Biochemist: An arginine on a helix, flanked by small hydrophobic side chains, marks this site on a head-to-tail adaptor from Caudoviricetes. Our binder is a nanobody, and both chains are numbered sequentially.

Target: MHDEHKLTAVRAAAAYGERVAIFAETLPAAQGIMPEFEALGIMADVVARFRRVNGSHSIAFDRSGGSIEFRSLNSNGCRGASFDRVYVPVCTEPDKVREVLPCLNVSGGPLVGY

Starting binder: QVQLVETGGGLVQAGGSLRLSCATSGFTLSNYLMGWYRQAPGKERELVASIFSSGNIIYADSVKGRFTISRDNAKNTISLEMNSLKPDDTAVYYCNILDFRRRSEDNWGQGTQVTVSS

Predicted structure:
Amino acid sequence: MHDEHKLTAVRAAAAYGERVAIFAETLPAAQGIMPEFEALGIMADVVARFRRVNGSHSIAFDRSGGSIEFRSLNSNGCRGASFDRVYVPVCTEPDKVREVLPCLNVSGGPLVGY
Amino acid sequence: QVQLVETGGGLVQAGGSLRLSCATSGFTLSNYLMGWYRQAPGKERELVASIFSSGNIIYADSVKGRFTISRDNAKNTISLEMNSLKPDDTAVYYCNILDFRRRSEDNWGQGTQVTVSS
């Protein structure tokens, strides 16, 4: 995931309280993105909390109430959840994109290809 | 109250250089995310470079190796040195400062035009 996308996600969650979802093709691939956020060096500045719960990786920003959640396209990862911003791989199949779009129904927020 | 003023924009030929400066006031530069963004006509505003309070720097891939962001705390300025400019770098360049620790406050300058001719 490019650093500019990671920084945009952090700004949305940490500064604006947005709930951000980052999708990858598999759960291990999605969870492997979280260390890339740790490597940015901004996490001390933004007071981020890293959560590695079984099958559910996320970053919480207590001051804003925002979060970044890591999800798999191979599961029903958006079922019942609303997000303000969603990231999917640029080559994601149209049918899988359609499965993710309901995450944005309430917010009207962006779907971003990474 | 934070105020941001961009300077140093202009017209330059491809391969040329420019230095943008952002004068900042109304805060202490110790605990902020600072950066430069740009917006070309018909496009969304995009990251160019950011510098963290820790000194860590992020560049957009399109500018890596050509642009350098720097900070001068004594002068309360943020600078962007732009080398090897391309027509695709033509945009309005905005200074940004975000305070994560006090109010999660996002502050933008008015922008300065950079035009790169072939």

Structural biologist: That arginine is the target's R11, which meets binder Y37, N96, L98 and D106. Every structure and outcome here is a model's prediction, not a measurement.

Biochemist: The first candidate swaps N to R at position 56 in CDR2, where asparagine grazes target L40 and G41. Does it bind more or less avidly?

Structural biologist: Less avidly, the model suggests. No reliable placement emerges, so contacts cannot say why. We keep the starting design.

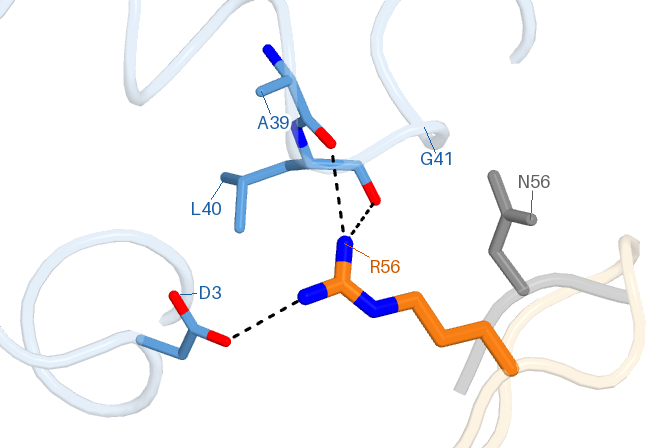
N to R at position 56 near target D3, A39, L40 and G41, with the old side chain gray, the new orange and target residues blue. Each close-up shows one of several predicted models, with close polar atoms joined by dashes; the text goes by what most predictions agree on, which may be fewer bonds.

Biochemist: What happens with S to G at position 54, where serine brushes target D45?

Structural biologist: Predicted binding stays put. Glycine brushes D45 too, so the hydroxyl probably adds little here. Serine stays.

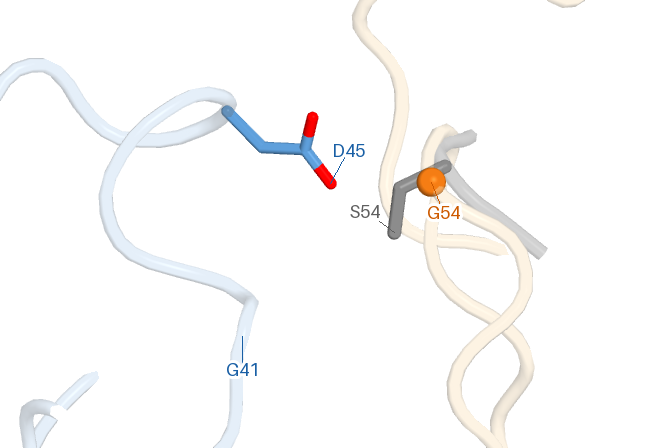
S to G at position 54, near target G41 and D45.

Biochemist: CDR3's R101 just reaches target R63. Does R to G at position 101 push affinity up or down?

Structural biologist: Up, in the prediction. Glycine's backbone hydrogen-bonds to R63, and binder N56 gains a hydrogen bond to target D45, though binder D61 nears the like-charged target D3. Shedding a positive charge beside R63, or freeing the loop, may help. This becomes the best design so far.

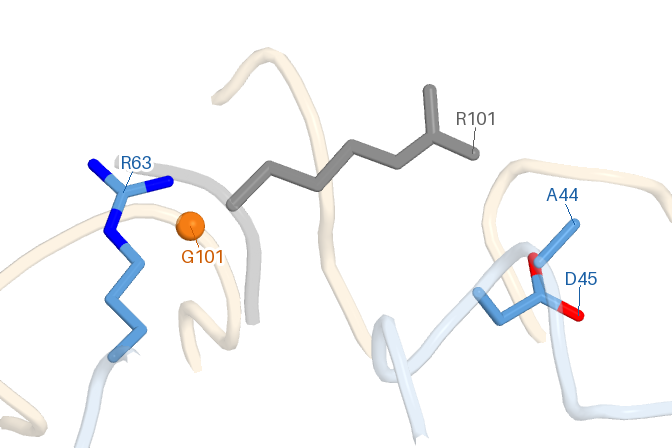
R to G at position 101, near target D45 and R63.

Biochemist: Next come N to Q at position 56, I to M at 58, Y to R at 59 and G to Q at 101. N56 hydrogen-bonds to target G41 and D45, I58 rests against L7, L40 and I42, Y59 skims D3, and G101 holds R63. Is an increase expected?

Structural biologist: No, a large decrease is. The binder finds no trustworthy position, and no single swap can be blamed. All are dropped.

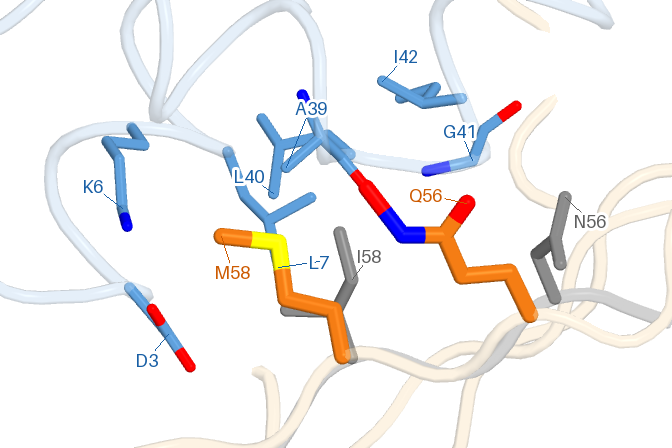
I to M at position 58 and N to Q at 56, near target L7, L40, G41 and I42.

Biochemist: CDR3's S104 touches target A15 and hydrogen-bonds to its backbone. After S to L at position 104, is binding more or less avid?

Structural biologist: Much less, by prediction, with no dependable pose. Leucine cannot make that side-chain bond and may not fit this arrangement. We keep serine.

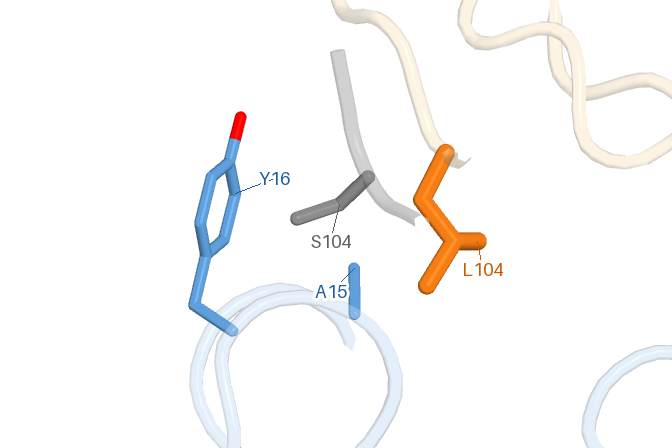
S to L at position 104, laid onto the earlier design's pose, near target A15 and Y16.

Biochemist: CDR3's F100 covers target A14, A15 and V46. What happens with F to L at position 100?

Structural biologist: Computed binding goes down. Leucine retains only V46, apparently leaving the alanines less covered, so it is not kept.

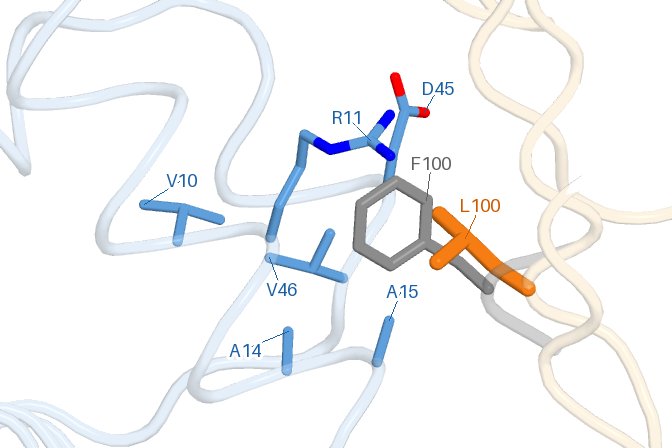
F to L at position 100, near target A14, A15 and V46.

Biochemist: Consider L to Y at position 33, N to L at 96, L to N at 98 and S to T at 104. CDR1's L33 grazes target L7 and R11, N96 hydrogen-bonds to R11, L98 lies against R11, A15 and Y16, and S104 holds A15. Up or down?

Structural biologist: Down, the model says, without a credible pose. Disturbing R11's partners is a plausible cause, but the swaps cannot be separated. None carries forward.

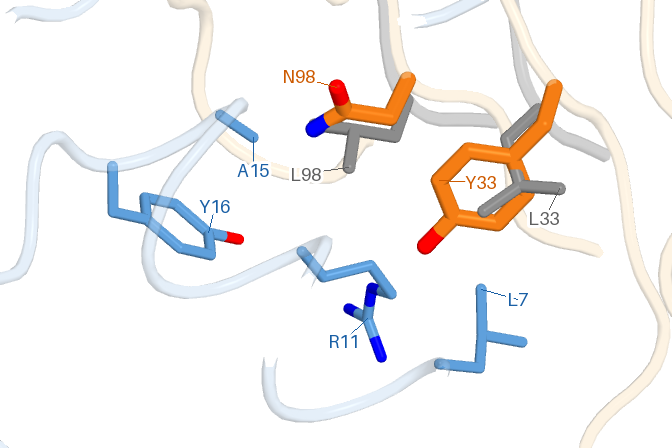
L to N at position 98 and L to Y at 33, near target L7, R11, A15 and Y16.

Biochemist: Is Y to F at position 59, where tyrosine skims target D3, expected to raise affinity?

Structural biologist: No change is expected. Phenylalanine only skims target E4, suggesting a peripheral position. Tyrosine stays.

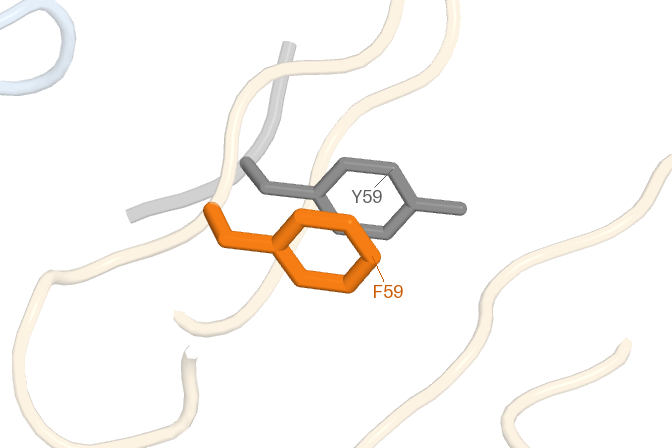
Y to F at position 59, with no target residue close enough to draw.

Biochemist: Now F to L at position 52, N to R at 56, F to L at 100 and S to L at 104. CDR2's F52 contacts target L7, I42, D45 and V46, N56 bonds to G41 and D45, F100 covers A14, A15 and V46, and S104 holds A15. More or less avid?

Structural biologist: More avid, as modelled, making this the best design so far. The pose shifts. L52 keeps target L7 and I42, R56 forms a salt bridge with D3 and a hydrogen bond to A39's backbone, L100 meets D45, and L104 reaches A14 and R63.

Binder L33 gains target I42, and framework E44 pairs with target R85. Binder L47 leaves L7, S54 loses a bond to D45, and D61 moves away from D3. Three of these swaps fared worse alone, so their value probably depends on the new pose.

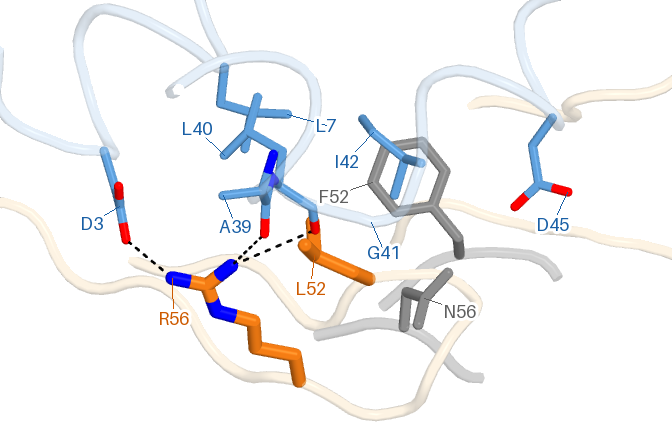
F to L at position 52 and N to R at 56, near target D3, L7, A39 and I42.

Biochemist: CDR3's D106 forms a salt bridge with target R11, and both touches and hydrogen-bonds to Y16. What happens with D to Y at position 106?

Structural biologist: Predicted binding falls sharply, and the placement becomes uncertain. A bulky, neutral ring presumably cannot replace R11's charge partner. Aspartate stays.

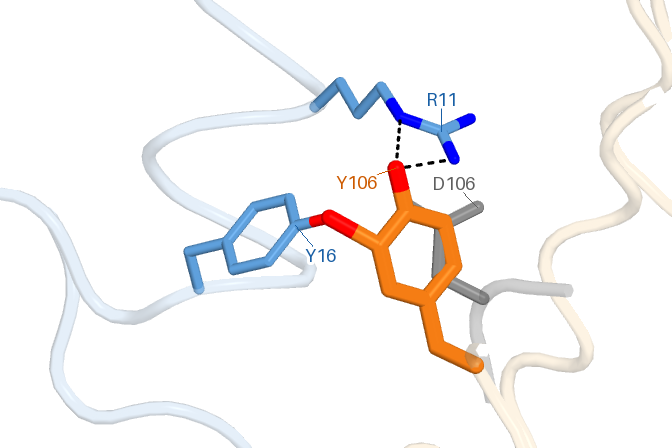
D to Y at position 106, near target R11 and Y16.

Biochemist: L100 sits against target D45. Which way does L to F at position 100 push affinity?

Structural biologist: Down, in the model. Phenylalanine contacts target V46 and bonds through its backbone to R63, but the bridge between binder E44 and target R85 goes. The ring seems to suit only the earlier pose, so leucine stays.

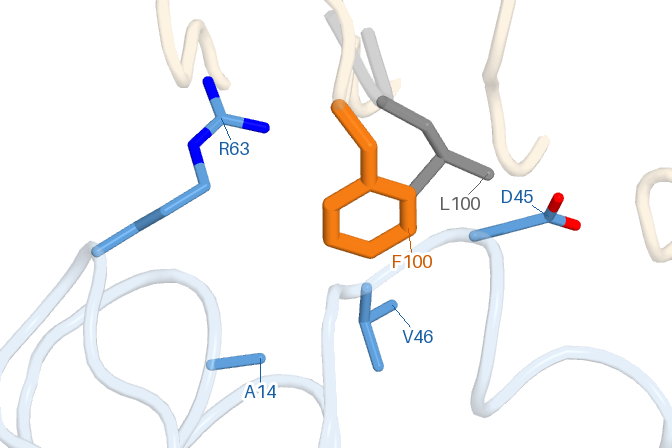
L to F at position 100, near target D45, V46 and R63.

Biochemist: L52 touches target L7 and I42. Is L to F at position 52 expected to increase affinity?

Structural biologist: No, a decrease is expected. The ring keeps only I42, binder L33 trades I42 for L7, and R56 leans on target L40. Leucine appears to fit this pose better and is retained.

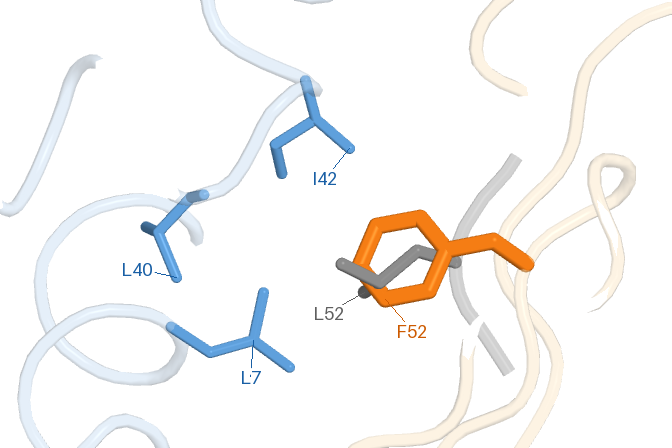
L to F at position 52, near target L7, L40 and I42.

Biochemist: S54 now has no consistent target partner. After S to N at position 54, is binding more or less avid?

Structural biologist: More avid, by prediction. Asparagine hydrogen-bonds to the backbone of target L40, probably because its amide reaches farther than serine's hydroxyl. This is now the best design so far.

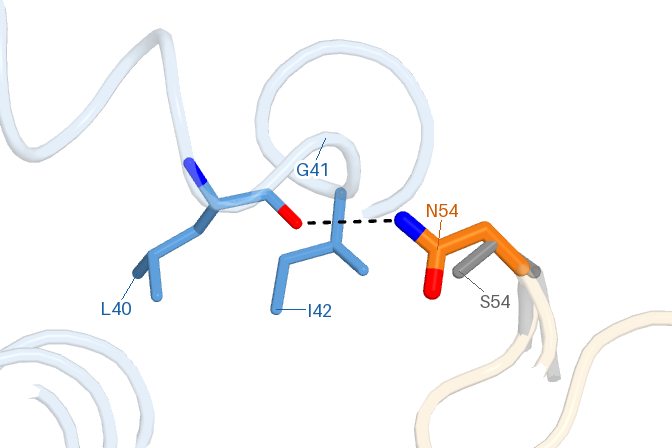
S to N at position 54, near target L40, G41 and I42.

Biochemist: L98 lies along target R11. What happens with L to A at position 98?

Structural biologist: Computed binding drops steeply. Alanine hardly reaches R11, and although binder L33 picks up that contact, arginine's hydrocarbon stem seems to need leucine's cover. We keep leucine.

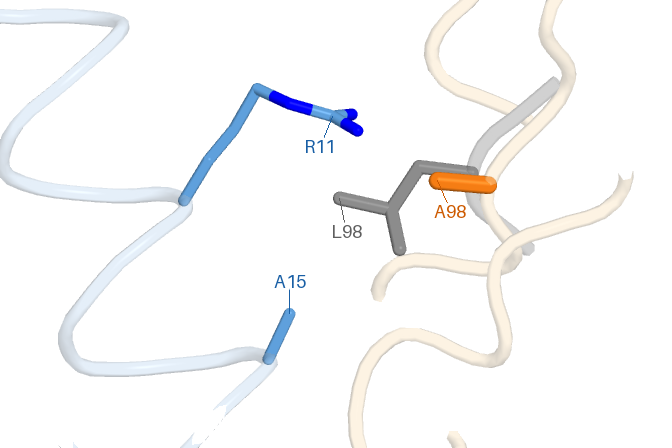
L to A at position 98, near target R11 and A15.

Biochemist: And L to R at position 100, where leucine rests against target D45: up or down?

Structural biologist: Far down, the model predicts. Arginine forms a salt bridge with D45, but binder L98 loses its contact with target R11. The new charge pair apparently cannot repay that disruption, so the swap is dropped.

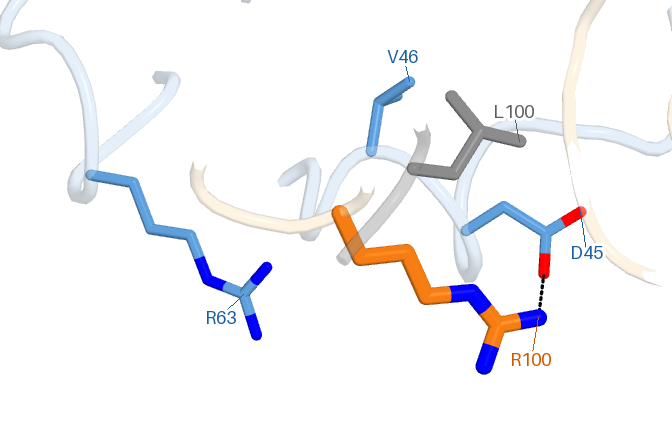
L to R at position 100, near target D45, V46 and R63.

Biochemist: Take N to P at position 54, R to G at 56, L to F at 100 and L to I at 104. N54 bonds to target L40, R56 to D3 and A39, L100 touches D45, and L104 covers A14, A15 and V46. Is an increase expected?

Structural biologist: No, a large decrease is, with no convincing pose. Proline and glycine cannot supply those side-chain bonds, though the blame cannot be divided. None is kept.

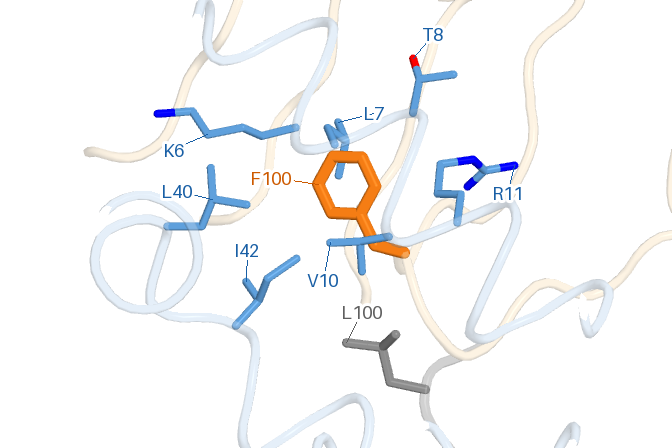
L to F at position 100, laid onto the earlier design's pose, near target L7, R11 and I42.

Biochemist: Which design is best overall, and what does this target want?

Structural biologist: The one carrying L52, N54, R56, L100, G101 and L104. Its predicted binding is far better than the start's, with a moderately confident interface.

Final binder: QVQLVETGGGLVQAGGSLRLSCATSGFTLSNYLMGWYRQAPGKERELVASILSNGRIIYADSVKGRFTISRDNAKNTISLEMNSLKPDDTAVYYCNILDLGRRLEDNWGQGTQVTVSS

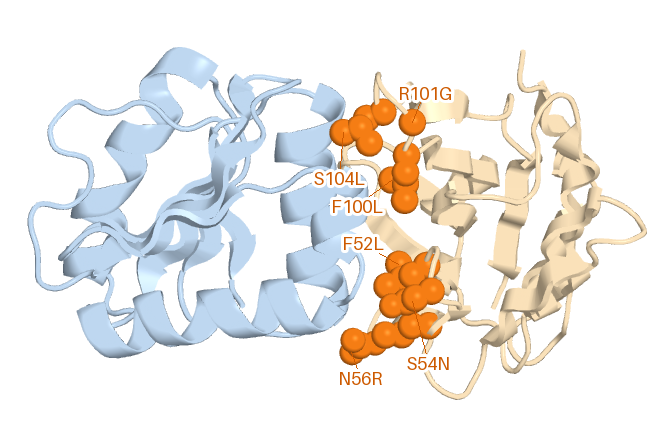
The final complex, target pale blue and binder pale orange, with side chains that differ from the start as orange spheres.

Structural biologist: The predictions favor surrounding target R11 with binder D106 for charge, Y37 and N96 for hydrogen bonds, and L98 for hydrophobic cover. They favor aliphatic side chains at 33, 52 and 58 over the target's L7 and I42 patch, L104 over A14, A15 and V46, and L100 beside D45. At the rim, binder R56 pairs with target D3, E44 with R85, N54 bonds to L40's backbone, and G101 to R63.

They disfavor a ring replacing D106, trimming L98, arginine at 100 or 101 and, in the final pose, phenylalanine at 52 or 100. R56, L100 and L104 are favored in combination with L52, but not as lone swaps in the earlier pose.